# Shaping a nanobody against a DUF6894 family protein

The starting design is a 119-residue nanobody (VHH) that sets all three CDR loops against a DUF6894 family protein from Methylobacterium sp. C25, or possibly one domain of it.

Target sequence: MQENIVTSRYYFDVEKNGEIVRDECGVEAGNVSEIIEQAKLGLEELRETLKLGGSEGWTLVVRDDRNTKLLRLSM

Starting nanobody: QVQLVESGGGLVQAGGTLKLSCAASGSTSSIYQMAWYRQAPGKQRELVASIRVFGHTGYADSVKGRFTISKDNAENTLYLRMNSLKPEDTAVYYCKADTISSEGHEEYWGQGTQVTVSS

Modelled complex:
């Protein structure tokens, strides 16, 4: 079975009501599903940490290098 | 509020190594990402390397393979190890932190540390 390779750079922005903190470097990966899975898992750890910092109401947005939004997760 | 203090800059010969440090204090649990920027005389400030919550790192093409960004979360200290230094790496290096909270996004900058690479 041929590997499904997506050679692309992915960006992890955070947004709240029009305010956007853009990820200017991004992360390269060959597998979109891996990036989405890591975002979901990482966000659960992050919610506990950022609750202490008061991050309520922010959204994690994963996008590709064409600015297509792939995933949005509330913090 | 977050305070950032850089150190580790200096004069070094081409091919040499330096390690920059940036100590963060204050409301550090709100930090979403940290980065090193640099500014040479007469040039715009440019991103050198960044590190995000999740541990993802990114580098400018001009420093890939030579520079390594890392963070010690227990000490809230950001590092930049610079190997194989070149005269074009000469600049003031700045530490930046981005925070997110219910009050919004804030940027914090250190005062900078000078790196000078002689040929």
């Amino acid at each position: 079975m041929q590997e499904n390779i997506v050679t692309s750079r992915y960006y992890f922005d955070v947004e709240k009501n029009g305010e956007i903190v853009r990820d200017e470097c991004g992360v390269e990966a060959g597998n979109v599903s891996e990036i989405i899975e890591q975002a979901k898992l990482g966000l659960e750890e992050l919610r506990e940490t950022l609750k202490l910092g008061g991050s309520e109401g922010w959204t994690l947005v994963v996008r590709d290098d064409r600015n297509t939004k792939l995933l949005r997760l509330s913090m | 509020q977050v305070q950032l203090v850089e150190s580790g800059g200096g004069l070094v010969q081409a091919g040499g190594t330096l390690k920059l440090s940036c100590a963060a204090s204050g409301s550090t649990s709100s930090i979403y990402q940290m980065a090193w920027y640099r500014q040479a005389p007469g040039k715009q400030r440019e991103l050198v390397a960044s590190i995000r919550v999740f541990g993802h790192t990114g580098y400018a093409d001009s420093v890939k393979g030579r520079f390594t960004i890392s963070k010690d979360n227990a000490e809230n200290t950001l590092y930049l190890r610079m190997n194989s230094l070149k005269p074009e790496d000469t600049a003031v290096y700045y530490c930046k932190a981005d925070t997110i909270s219910s009050e919004g996004h804030e940027e914090y900058w250190g005062q900078g540390t000078q790196v000078t690479v002689s040929s």

Every structure and binding effect here is a computed estimate, presumably reasonable but never measured. Numbering runs sequentially along each chain, with no antibody scheme, and residues belong to the nanobody unless marked as the target's.

In CDR2, V53 and F54 lean on a helix at target L46, with F54 also reaching target F12, G42 and L60, while R52 forms a salt bridge with target D23. Y32 in CDR1 hydrogen-bonds to the backbone of target F12. CDR3 covers target V14, V21 and W58 and makes several hydrogen bonds through its own backbone.

## CDR3 and CDR1

The predicted outcome of S101T is a complex about as stable as before. Serine and threonine make the same backbone hydrogen bond to target W58, which needs no particular side chain, so the added methyl group seems to matter little. The starting design remains the template, meaning the best design so far, on which the next variant is built.

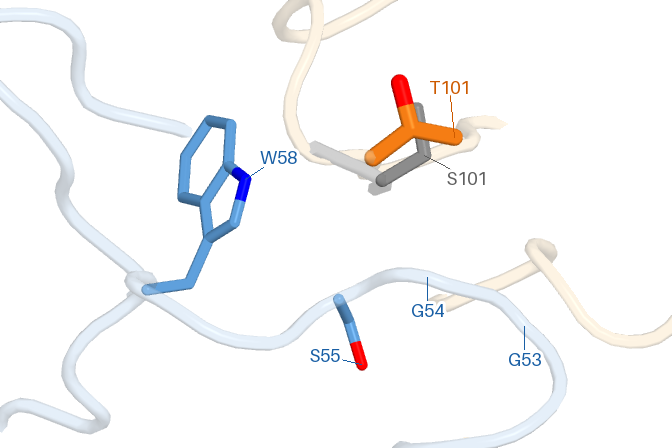
S101T beside target G53, G54, S55 and W58, with the old side chain in gray, the new one in orange and target residues in blue. Only one of the repeated predictions is pictured each time, with dashes for its possible hydrogen bonds; the discussion ignores those that don't recur across predictions.

Grafting S29R+S101T+H105R onto the template greatly improves its predicted grip. S29 only grazes target T49 and L50, whereas R29 is long enough to lie against the helix at target T49 and L52. R105 keeps the histidine's contacts with target E19, V21 and W58 and adds a hydrogen bond to the backbone of target I20. Q33 also picks up target V21 and the backbone of target R22.

Since S101T does little alone, the gain probably comes from one or both arginines, whose long chains can cover a surface while their tips donate hydrogen bonds. All three swaps carry forward into the new template.

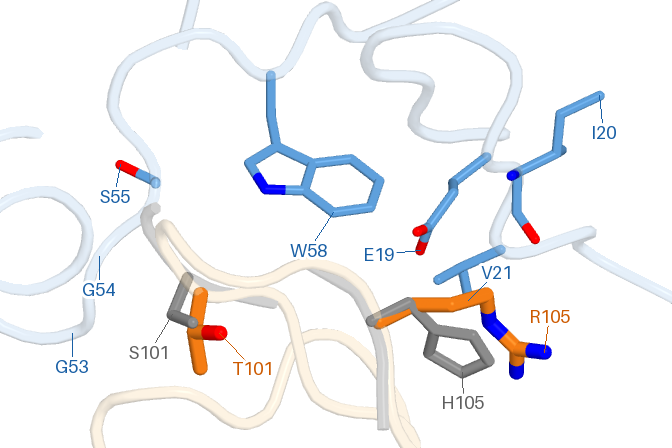
H105R and S101T with target E19, I20, V21 and W58.

For Y32F+D98Y+I100L, the computed call is far worse, and the nanobody can no longer be placed reliably. Phenylalanine lacks the hydroxyl with which Y32 bonds to the backbone of target F12. Tyrosine adds bulk where D98 meets target V21, and leucine moves the branch point of a side chain fitted against target S55, W58 and M75. Any of these could be responsible.

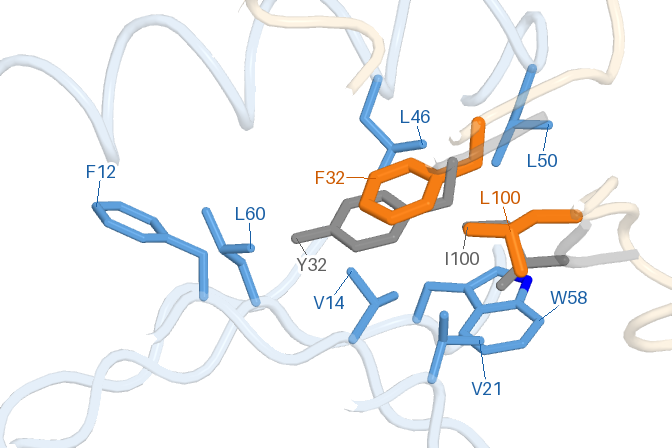
I100L and Y32F among target F12, V14, V21, L46, L50, W58 and L60.

## CDR2, CDR3 and the target's acidic loop

Relative to the template, G58R probably binds far worse, with no dependable docking arrangement. G58 sits at the edge of contact with target C25 and G26. A glycine with little contact may still matter by leaving room, and arginine plausibly needs more than is available.

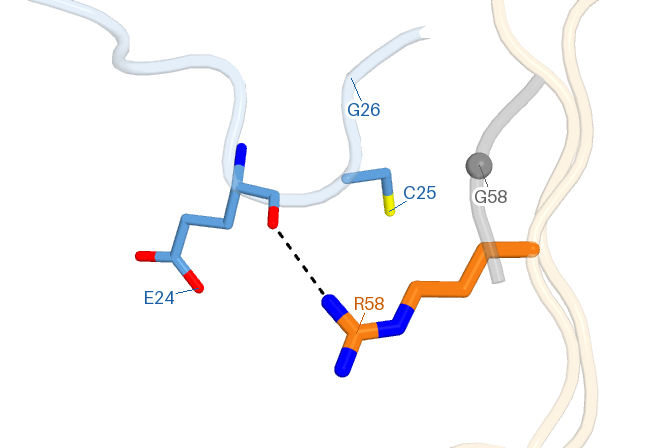
G58R next to target E24, C25 and G26.

The variant bearing S50T is predicted to underperform the template. S50 just brushes target D23 and C25, and threonine makes fuller contact with that cysteine. However, framework residues Y37 and L47 both let go of target E24. Even one extra methyl group may disturb how this loop seats.

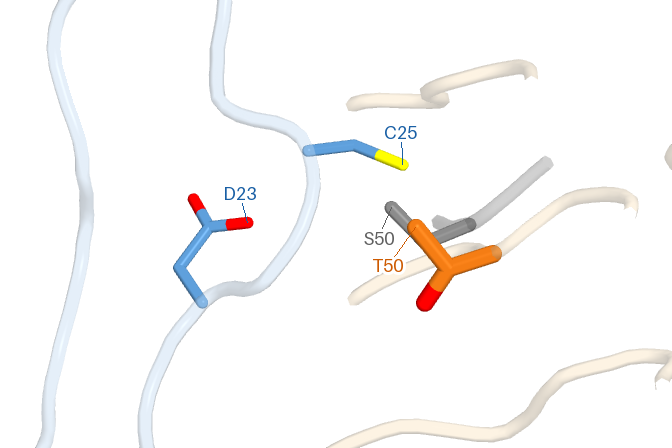
S50T facing target D23 and C25.

In computed standing, R52Y+T101L+R105E falls far below the template and yields no trustworthy placement. It removes the charge that pairs with target D23 and puts a glutamate near target E19, where repulsion is likely. Glutamate also cannot donate the hydrogen bond to the backbone of target I20. These effects cannot be separated from that of the leucine at 101.

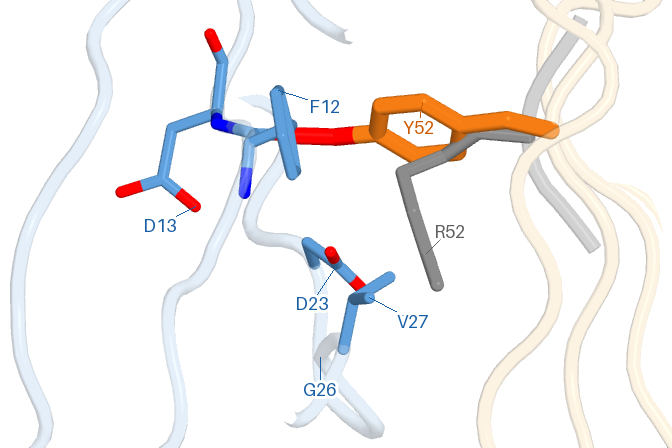
R52Y with target F12, D13, D23, G26 and V27.

## The helix face and the neighboring strands and loop

F54L is expected to destabilize the complex. The template's phenylalanine nestles among target G42, L43, L46 and L60, a hydrophobic patch between helix and strand. Leucine ends up against target E44, E45 and E48, poor company for a nonpolar side chain. Hydrophobicity alone seems insufficient here, and the ring's size and flat shape probably count.

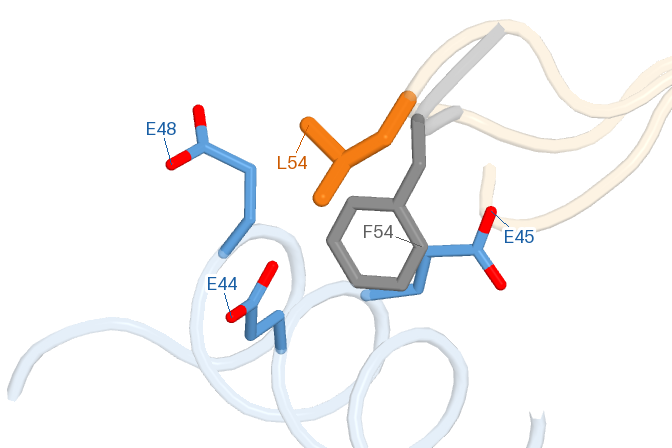
F54L near target E44, E45 and E48, with the old binder laid onto the new pose.

Putting D98N into the template greatly loosens its modelled grip. Both residues touch target V21, so the local contact does not explain the drop. Elsewhere, Q33 loses target V21 while K96 gains a salt bridge with target E24. The aspartate's charge may help organize the nanobody's own loops, though that is a guess.

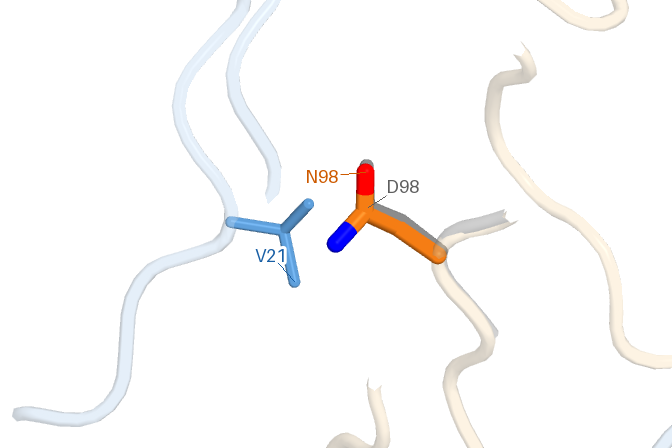
D98N beside target V21.

The predicted verdict on S50K is far worse. Where serine hardly makes contact, lysine touches target C25 and forms a salt bridge with target E24. Meanwhile S30 loses its hydrogen bond to the backbone of target G53, and Y32 and Q33 lose target M75 and V21, respectively. As with threonine, extra bulk at 50 appears to buy a local contact at the expense of others.

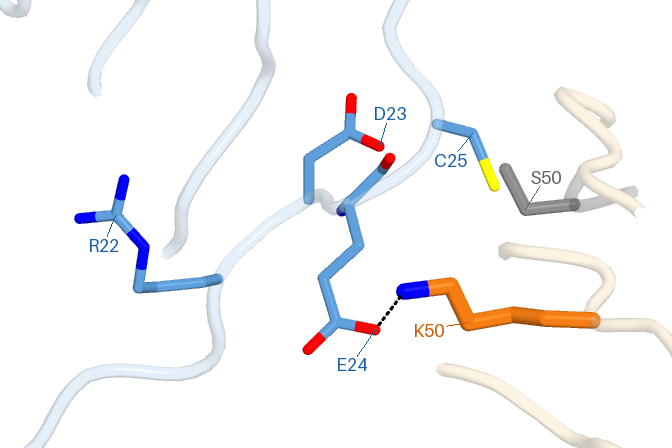
S50K along target R22, D23, E24 and C25.

Compared with the template, F54R is predicted to bind worse. Arginine leaves the hydrophobic patch to form salt bridges with target E44 and E48. The nanobody shifts, breaking the hydrogen bonds from S30 and Y32 to the target's backbone. Exposed salt bridges compete with water, and these apparently cannot repay what is lost.

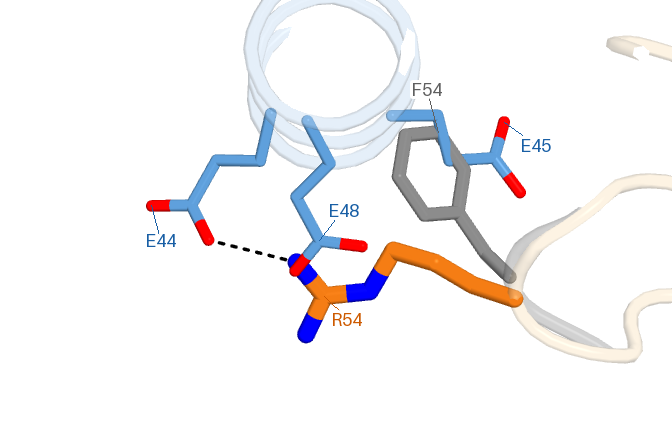
F54R with target E44, E45 and E48, the old binder overlaid on the new pose.

## Around the rim and the hydrophobic patch

The variant carrying R29V+S30T+R105F is expected to underperform the template by a wide margin, and its position on the target is uncertain. Valine lacks the reach of R29 toward target T49 and L52, and threonine adds a branch where S30 bonds to target G53. Phenylalanine cannot replace the hydrogen bond from R105 to target I20. This fits a useful role for the arginines without isolating either.

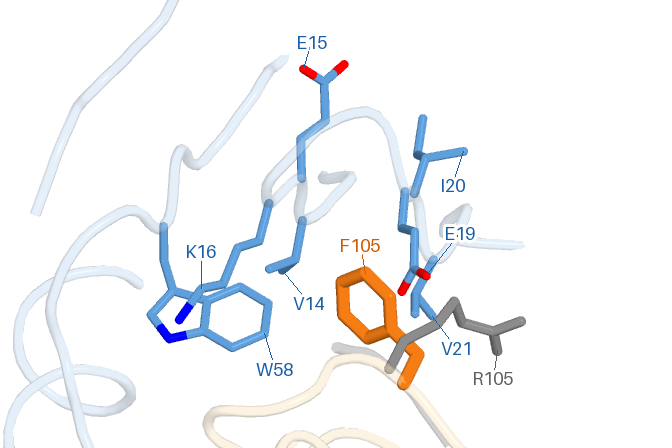
R105F among target V14, K16, E19, I20, V21 and W58.

H56M stands below the template in predicted binding. Histidine rests against target F12, V27 and A39, and methionine keeps the phenylalanine and valine but loses the alanine. A flat, partly polar ring may fit this spot better than a flexible chain.

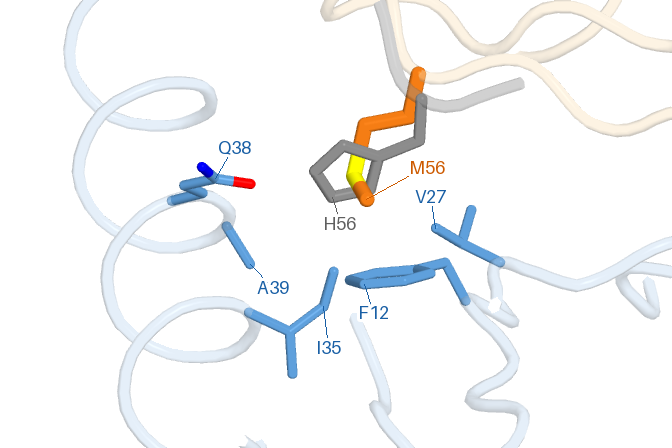
H56M with target F12, V27, I35, Q38 and A39.

The computed outcome of R52K+F54I+I100K is a strongly destabilized complex with no well-defined binding mode. Lysine keeps the charge facing target D23 but changes its geometry, and isoleucine removes the ring from the hydrophobic patch. K100 brings a charge to the nonpolar surface of target W58 and M75. The last two swaps look chemically costlier, but none is tested alone.

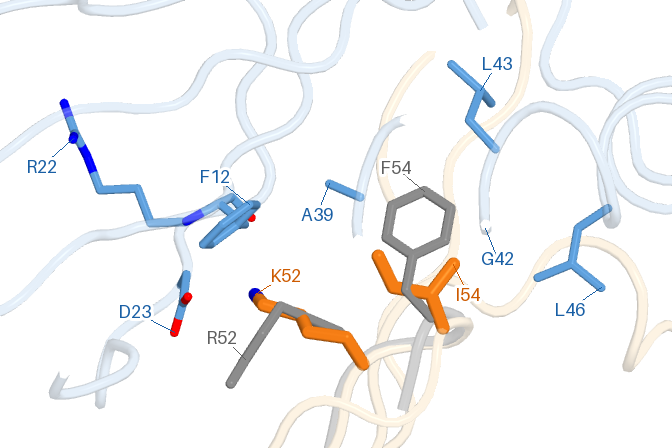
F54I and R52K near target F12, D23, G42, L43 and L46, with the variant laid onto the earlier design's pose.

Grafting Q33L+F54K+K96N onto the template loosens its predicted grip. L33 still touches target V21 but cannot hydrogen-bond to the backbone of target R22, and neither residue at 96 has a lasting target contact. K54 moves to target E44 and E45 and pairs with target E48, while the nanobody shifts and S30 and Y32 lose their hydrogen bonds. The resemblance to F54R suggests a similar mechanism, although the other swaps may contribute.

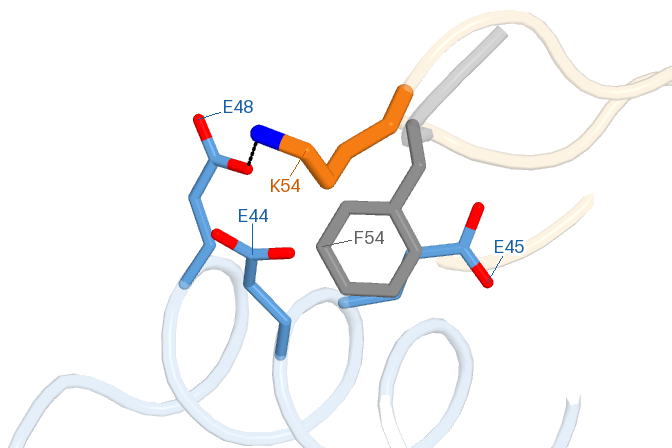
F54K by target E44, E45 and E48, with the old binder superposed on the new pose.

## Polar contacts in CDR3, CDR2 and CDR1

For T101D, the computed call is worse. The backbone hydrogen bond to target W58 survives and aspartate adds a contact with target G54, so the contacts offer no clear cause. Serine and threonine are both neutral, and the cost may lie in drawing a charge partly out of water without a partner.

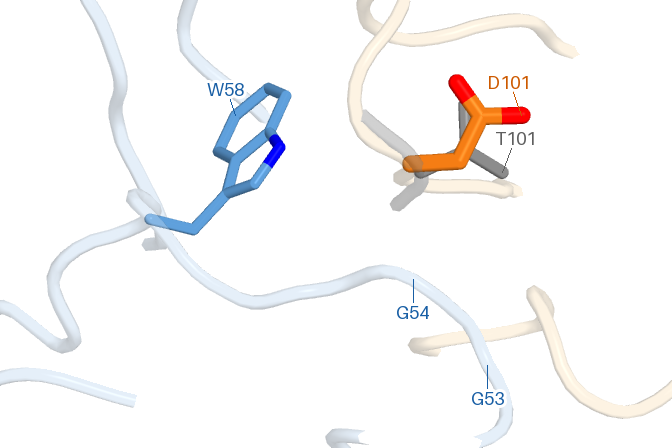
T101D beside target G53, G54 and W58.

Relative to the template, R52N is predicted to bind far better. Asparagine trades the salt bridge with target D23 for a hydrogen bond and also touches target C25. Q33 and S50 both gain hydrogen bonds to the backbone of target E24, though some nonpolar contacts go, including L47 with target C25. The shorter side chain probably lets the acidic loop settle more closely against the nanobody. This variant becomes the template.

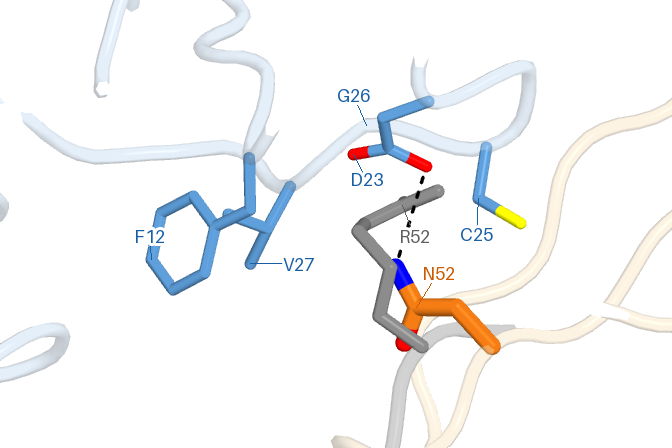
R52N with target F12, D23, C25, G26 and V27.

The variant bearing S30Y+S50D+G58I is predicted to fall far short of the new template, with no credible fit to the target. Tyrosine replaces a small serine bonded to the backbone of target G53, and aspartate sets a negative charge against target E24. Isoleucine fills the space glycine leaves near target R9, E24 and C25. Crowding and repulsion are both plausible, but the blame cannot be divided.

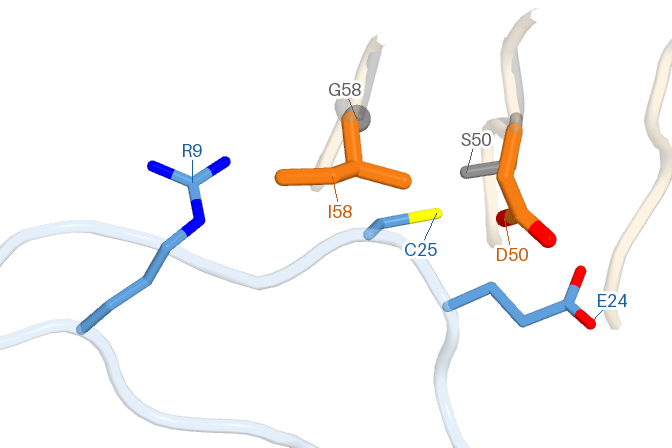
G58I and S50D near target R9, E24 and C25, with the variant laid onto the earlier design's pose.

## The whole interface

The best design overall is S29R+R52N+S101T+H105R. It has a confidently modelled interface and is predicted to bind far better than the starting nanobody.

Final sequence: QVQLVESGGGLVQAGGTLKLSCAASGSTRSIYQMAWYRQAPGKQRELVASINVFGHTGYADSVKGRFTISKDNAENTLYLRMNSLKPEDTAVYYCKADTITSEGREEYWGQGTQVTVSS

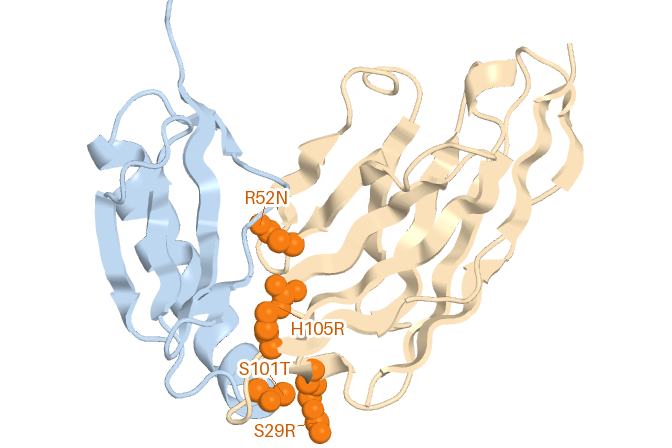
The whole final complex, with the target in pale blue, the binder in pale orange and side chains that differ from the start as orange spheres.

The predictions favor a hydrophobic center, with the F54 ring against target F12, G42, L46 and L60. V53 and the H56 ring flank it, while I100 covers target V14 and W58. Avoid leucine or a positive charge at 54, since those variants send the side chain toward the helix's glutamates.

Along the acidic loop at target D23 to C25, they favor compact, neutral hydrogen bonders: serine at 50 and asparagine at 52, supported by Q33 and Y37. Position 58 appears best left as glycine. An acidic surface does not automatically call for a basic partner, as both S50K and R52N suggest.

At the rim, they favor the combination of R29, reaching target L52, and R105, lying over target E19, V21 and W58 while bonding to the backbone of target I20. Aspartate is preferred to asparagine at 98, and serine or threonine to aspartate at 101. Finally, aim to preserve the hydrogen bonds from S30 and Y32 to the target's backbone, because variants that lose them while gaining a salt bridge are consistently predicted to bind worse.